Target, a DUF3081 domain-containing protein from Pseudomonadota: MKCLHIDVLKMYLTKFEHKLDHKPNGQSMYTFYDGLVLNVYETGSIVFQGTAAHGDLAKQIQALIEQINAQVPA

Starting design, a 71-residue minibinder: SNLREKVIRVIKELRPRFPESSESVVEQLLFELENMDPDRETIIDYLDVLIMNSSDEEIKRRLRRLIRELQ

Predicted structure:
């Protein structure tokens, strides 16, 4: 999934309890309380991992990304 | 595109050999490839996650080859 403004996304992600790991390849890995793992790449790629990848938090984050993208001029 | 179809084919072939922890990543990647038009960078980043999660050297080698073709 692509996010056009990962800085905006990262600001919203701080509102949820998480563990954050910075990877050498420039990705940020978020592990959330429900077991969702989110890989955030500097390219804007967002990868959803874990048993909670289809859970309520994951769906909320997907909707947030769609809202972020819709507010950015093409 | 020929390259998108190749990625789909390779991922489907390898799907039984990915660890269970990668199943959601595989499902999401295939959905995007079949229903959306992901850019090459997005595809590469998905493949990078699959490599990172794999302990199978043959799988990693095949996915790295696929990344090279996308670049």
């Amino acid at each position: 999934m692509k996010c056009l403004h990962i800085d905006v996304l990262k600001m919203y992600l701080t509102k949820f309890e998480h563990k954050l790991d910075h990877k050498p390849n420039g990705q940020s890995m978020y592990t959330f309380y429900d077991g969702l793992v989110l890989n955030v790449y500097e390219t804007g790629s967002i990868v959803f991992q874990g048993t909670a990848a289809h859970g309520d938090l994951a769906k909320q984050i997907q909707a947030l990304i769609e809202q972020i993208n819709a507010q950015v001029p093409a | 595109s020929n390259l998108r179809e190749k990625v789909i084919r390779v991922i489907k072939e390898l799907r039984p050999r990915f660890p269970e922890s990668s199943e959601s990543v595989v499902e999401q990647l295939l959905f995007e490839l079949e229903n959306m038009d992901p850019d090459r960078e997005t595809i590469i980043d998905y493949l990078d996650v699959l490599i990172m999660n794999s302990s199978d050297e043959e799988i990693k080698r095949r996915l790295r080859r696929l990344i090279r073709e996308l670049q």

The site is a set of target strands that expose N39, Y41, S45, V47 and Q49, bordered by loops and by M1 and K2 at the N-terminus. The binder lays helix 3 across these strands, with helix 2 alongside. All structures and binding outcomes here come from prediction, and none is an experimental measurement. Each trial makes its substitutions in the parent, the best design up to that point, and is compared with it.

## Trial 1: M52F

Binder M52, on helix 3, only grazes target Q27 and N39. Replacing it with phenylalanine is predicted to weaken binding. F52 packs against target K23, but this does not pay off, perhaps because a rigid, nonpolar ring is a poor match for the amide side chains nearby. The parent keeps M52.

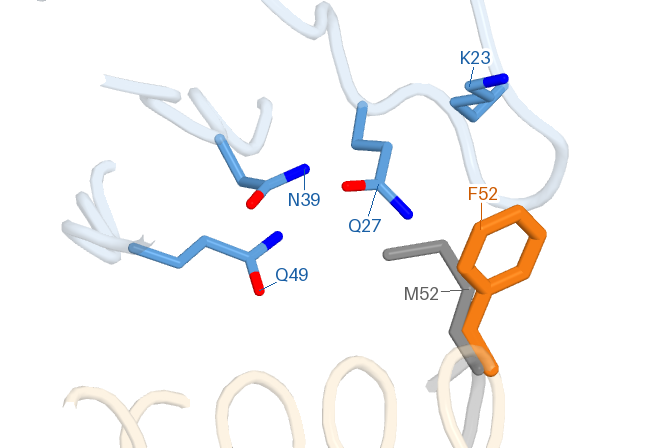
M52F beside target K23, Q27, N39 and Q49, with the old side chain in gray, the new one in orange and target residues in blue. Dashes in these pictures mark polar contacts in a single prediction; the description keeps to bonds found in a majority of the models.

## Trial 2: V49A and K60I

Binder V49 sits on helix 3 and packs against target N39, Y41, V47 and Q49, while K60, on helix 4, has no lasting contact with the target. The calculation disfavors the pair of substitutions. A49 hardly reaches the residues that valine covered, and I60 stays clear of the interface. Lost packing at position 49 is the likelier cause, though an effect of K60I on the binder's fold cannot be excluded. Neither is kept.

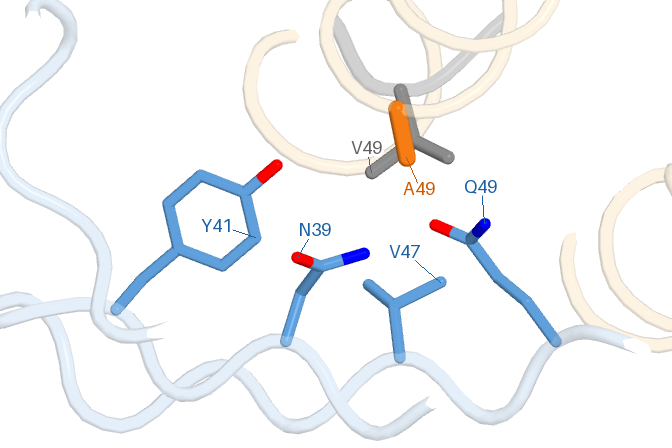
V49A with target N39, Y41, V47 and Q49.

## Trial 3: V25I and D39I

On binder helix 2, V25 rests against target V47 and Q49. Binder D39, in the loop before helix 3, forms a salt bridge with target K2. Changing both to isoleucine is predicted to destabilize the complex severely, and the binder can no longer be placed with confidence. Isoleucine cannot pair with the lysine's charge, and an extra carbon at position 25 may crowd the strands. The trial does not separate these effects, and both substitutions are dropped.

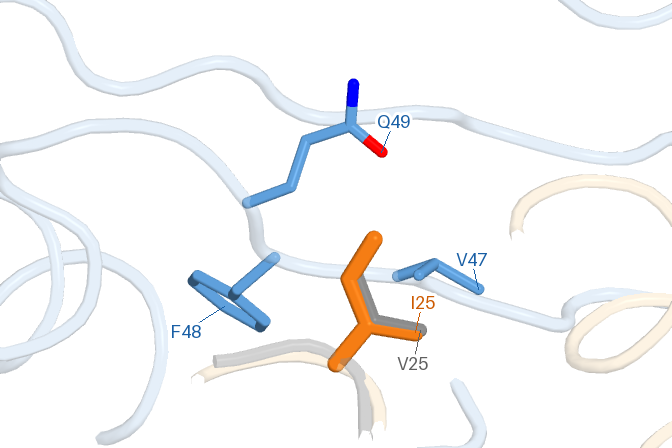
V25I with target V47, F48 and Q49.

## Trial 4: D48F

Binder D48, on helix 3, hydrogen-bonds to target N25 and Y41. Phenylalanine here is strongly disfavored by the calculation. No reliable bound arrangement emerges, so there are no new contacts to read. The ring probably puts bulk where a small carboxylate fits, and it cannot replace the hydrogen bonds. D48 stays.

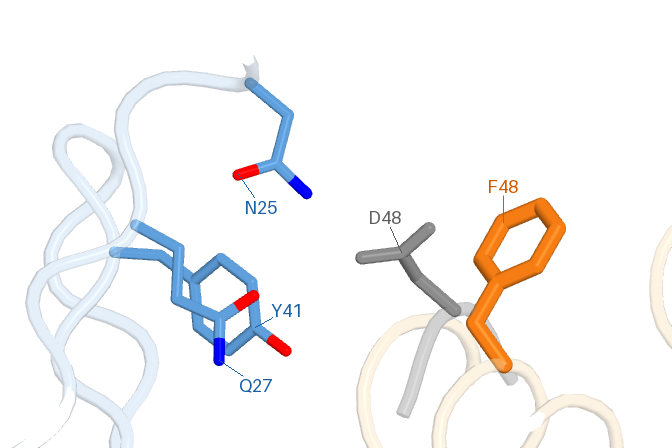
D48F with target N25, Q27 and Y41.

## Trial 5: E32A and N53E

Binder E32 reaches from helix 2 to hydrogen-bond with the backbone of target M1, and N53, on helix 3, hydrogen-bonds to target Q49. Together the substitutions are predicted to weaken binding greatly, leaving the binder's position uncertain. Alanine has no side-chain group to bond with M1, and glutamate swaps a neutral amide for a longer, charged side chain. Either or both could be responsible. The parent is unchanged.

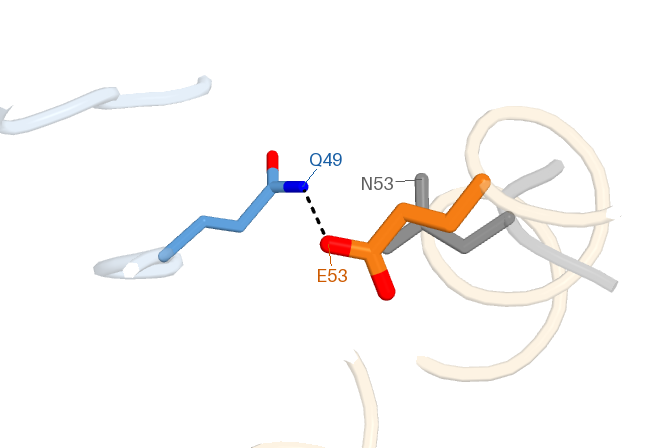
N53E with target Q49.

## Trial 6: E32D

This substitution shortens binder E32, the partner of the target's M1 backbone, by one methylene while keeping its charge. It is predicted to destabilize the complex. D32 only brushes M1 and the hydrogen bond is gone, which suggests that the acid needs glutamate's reach. E32 is retained.

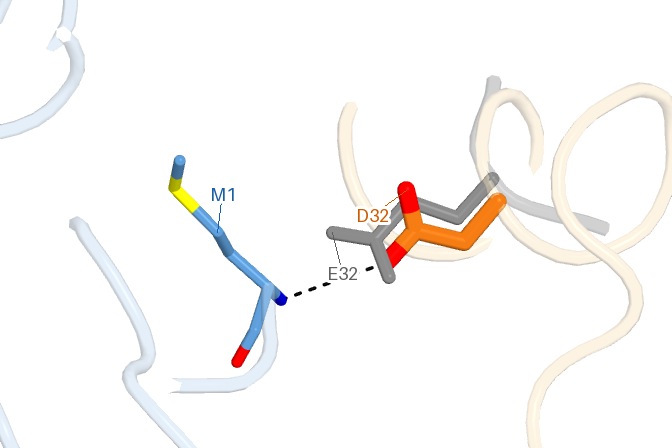
E32D with target M1.

## Trial 7: S24V and V49Y

Binder S24, on helix 2, lies in faint contact with target F48, Q49, G50 and A53, and binder V49 packs on target N39, Y41, V47 and Q49. The calculation heavily disfavors valine and tyrosine in their places and finds no dependable way to dock the binder. Tyrosine may be too large for the space between helix and strands. Taken with trial 2, this hints that position 49 suits a medium-sized side chain, but both trials carry a second substitution. Neither change goes forward.

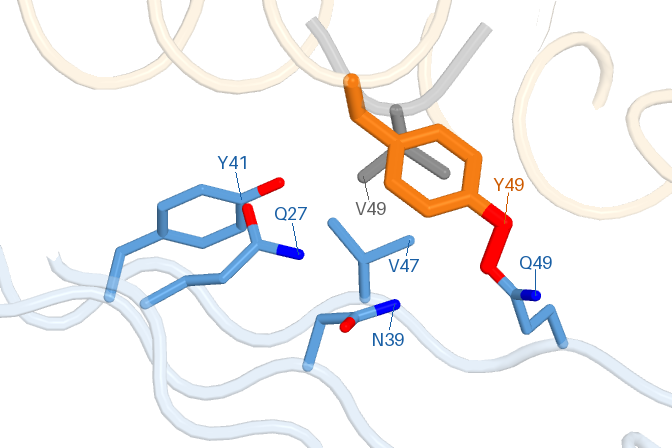
V49Y with target Q27, N39, Y41, V47 and Q49.

## Trial 8: D48T

Threonine puts a small, neutral, polar side chain in place of binder D48, which bonds to target N25 and Y41. Predicted binding weakens sharply, and the modelled complex is too uncertain to inspect. Since phenylalanine also fares badly, bulk alone is an unlikely explanation. The position seems to need the carboxylate, placed as aspartate places it, and the parent keeps D48.

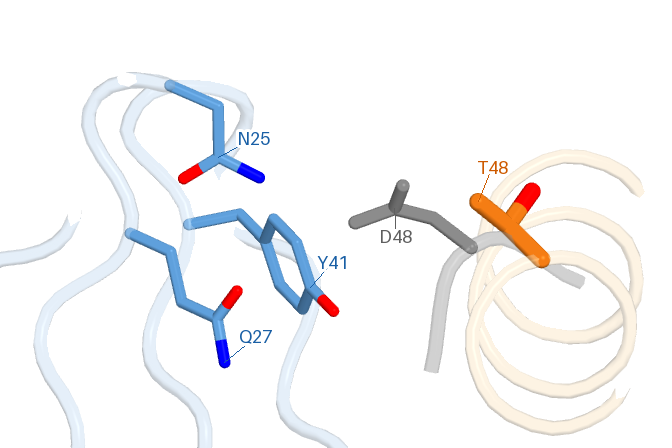
D48T with target N25, Q27 and Y41.

## Trial 9: E32M

Methionine is about as long as binder E32 but lacks the carboxylate that bonds to the backbone of target M1. The substitution is disfavored by the calculation. M32 holds no stable contact with the target. Alongside E32D, this implies that both length and a good hydrogen-bond acceptor matter, so E32 remains.

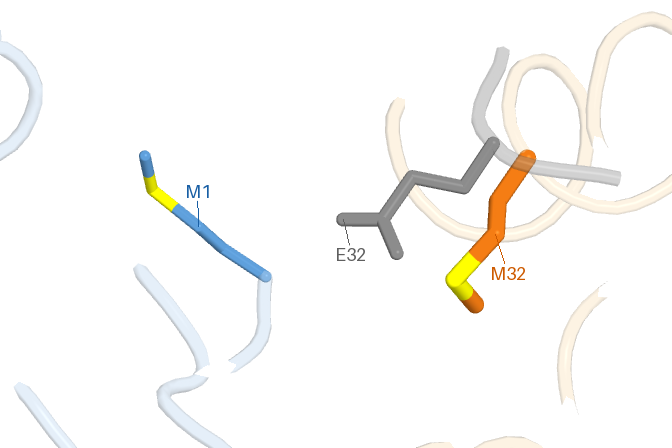
E32M with target M1.

## Trial 10: E41S

Binder E41, near the start of helix 3, makes only glancing contact with target K2, T43 and S45. Serine in its place is predicted to strengthen binding. S41 hydrogen-bonds to K2 and packs on T43, and farther along the helix, binder D48 gains packing against target Y41. The short hydroxyl side chain apparently fits where the long glutamate finds no firm partner, and may let the helix settle closer. E41S enters the parent.

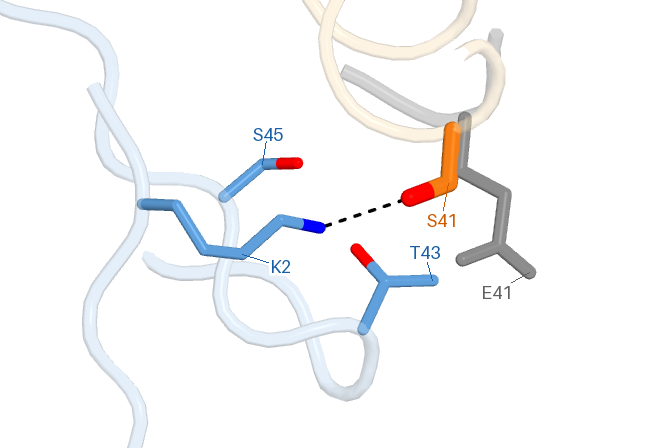
E41S with target K2, T43 and S45.

## Trial 11: E32V and D48E

In this parent, binder D48 hydrogen-bonds to target N25, Q27 and Y41 and also packs on Y41, while binder E32 still bonds to the target's M1 backbone. A large destabilization of the complex is predicted for the pair, with no trustworthy binding position. Valine cannot make the bond to M1, and glutamate may push the carboxylate at position 48 beyond its partners. Both readings agree with earlier trials, but the share of each is unknown. Both substitutions are discarded.

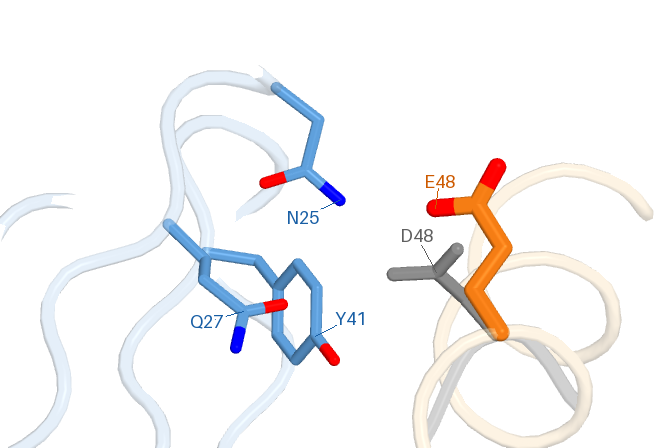
D48E with target N25, Q27 and Y41.

## Trial 12: K6R and P19G

Binder K6 lies on helix 1 and P19 in the loop before helix 2, and neither keeps up any contact with the target. The calculation favors the two substitutions together. R6 and G19 also stay off the target, and binder M52 loses packing against target Q27, so the contacts do not explain the gain. Glycine may give the loop more freedom, or arginine may support the fold, but neither is tested alone. Both are carried forward.

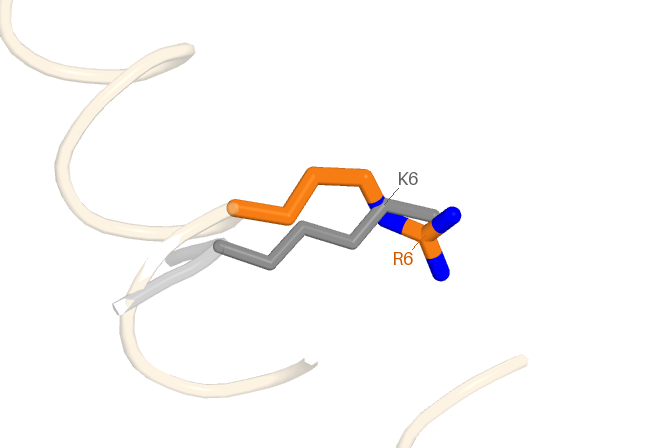
K6R, with no target residue close enough to be drawn.

## Trial 13: T42S and D45S

Both residues are on binder helix 3. T42 hydrogen-bonds to target K2, while D45 hydrogen-bonds to target T43 and S45 and packs on target Y41 and S45. Serine at both positions is predicted to weaken binding. Binder S42 only skims target M1, K2 and S45, and the serine at binder position 45 keeps just the packing on Y41. The lost hydrogen bonds are the probable cause, though the cost cannot be assigned to one position. T42 and D45 stay.

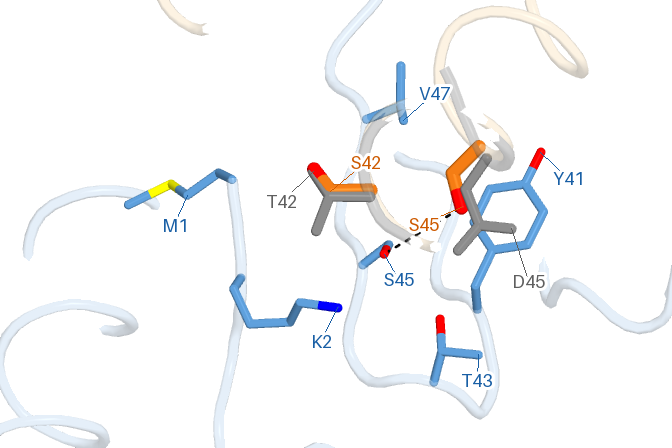
D45S and T42S with target M1, K2, Y41, T43, S45 and V47.

## Trial 14: D45N

Asparagine keeps the size of binder D45, which bonds to target T43 and S45 beside target Y41, but removes its charge. This is predicted to destabilize the complex greatly, and the binder has no well-defined placement. A carboxylate can accept hydrogen bonds from hydroxyls on both oxygens, whereas an amide turns one of those acceptors into a donor. That mismatch may be worse than a smaller side chain, which would fit the milder loss with serine. The substitution is not kept.

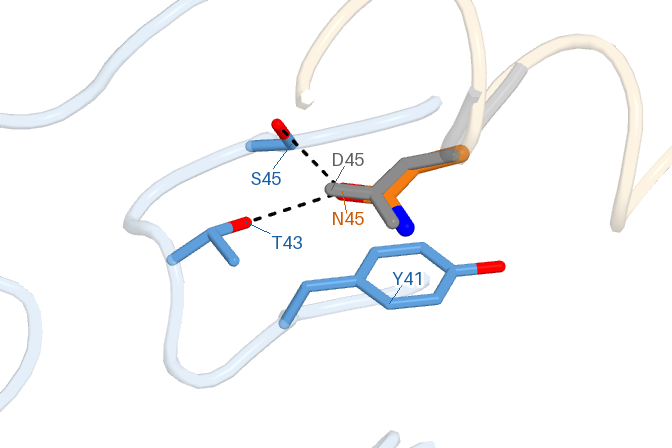
D45N with target Y41, T43 and S45.

## Trial 15: S41E

Binder S41 hydrogen-bonds to target K2 and packs on target T43, and this trial restores the original glutamate. The reversal is disfavored by the calculation. E41 still packs on T43 but makes no bond to K2, despite their opposite charges. As in trial 10, placement seems to count for more than charge here, and S41 remains in the parent.

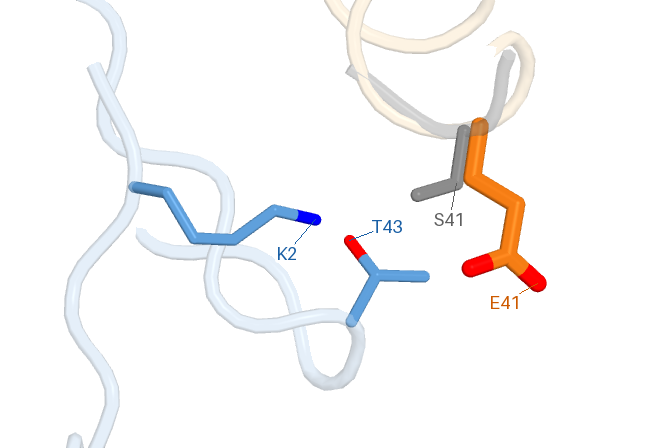
S41E with target K2 and T43.

## Trial 16: M52Q

Binder M52 now makes only light contact with target K23, Q27 and N39. Glutamine at this position is predicted to stabilize the complex. Q52 hydrogen-bonds to Q27, so a side chain of similar length now ends in a group that matches its neighbor. With the phenylalanine result, this suggests that this edge of the site rewards polar pairing over nonpolar bulk. M52Q is kept.

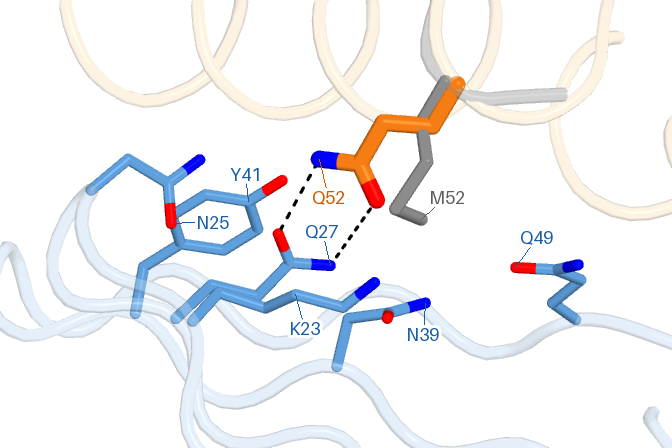
M52Q with target K23, N25, Q27, N39, Y41 and Q49.

## The final design

The best design overall carries K6R, P19G, E41S and M52Q: SNLRERVIRVIKELRPRFGESSESVVEQLLFELENMDPDRSTIIDYLDVLIQNSSDEEIKRRLRRLIRELQ

It is predicted to bind far more strongly than the starting design, and its interface is modelled with confidence.

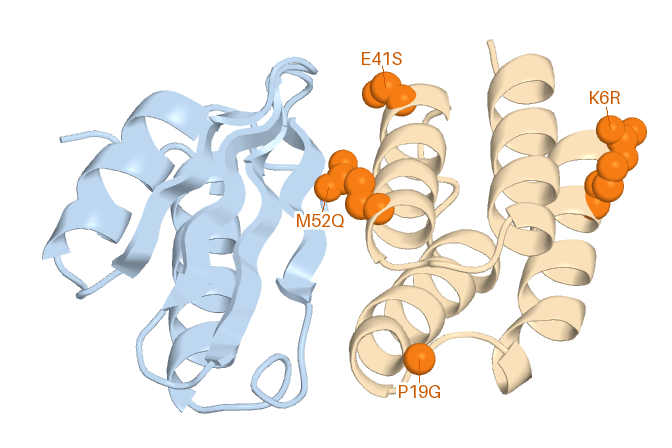
The whole final complex, with the target in pale blue, the binder in pale orange and the side chains that differ from the start as orange spheres.

## What this target wants

The predictions favor a binder helix with well-placed polar groups beside a modest nonpolar patch. The strongest preferences are for aspartate at binder position 45, facing target T43 and S45, and at position 48, facing target N25 and Y41. Near the target's N-terminus, they favor the long acid E32 for the M1 backbone and the small hydroxyl of S41 for K2. At position 52, they favor an amide that can pair with target Q27.

Binder V25, Y46 and V49 cover target V47. Binder D39 and T42 also hold target K2, and binder N53 bonds to target Q49. The evidence for these is less direct, since Y46 is untested and the others are changed only in pairs. Also untested are binder E27, bonded to target H54, and the backbone hydrogen bond from binder S21 to target G50. Away from the interface, R6 and G19 are favored together for reasons that remain unclear.

The calculations argue against aromatic rings at binder positions 48 and 52, and probably at 49, where shrinking the valine also looks costly. They also argue against neutralizing the acids at 32, 45 and 48, shortening E32, or choosing glutamate at 41 merely because a lysine is near.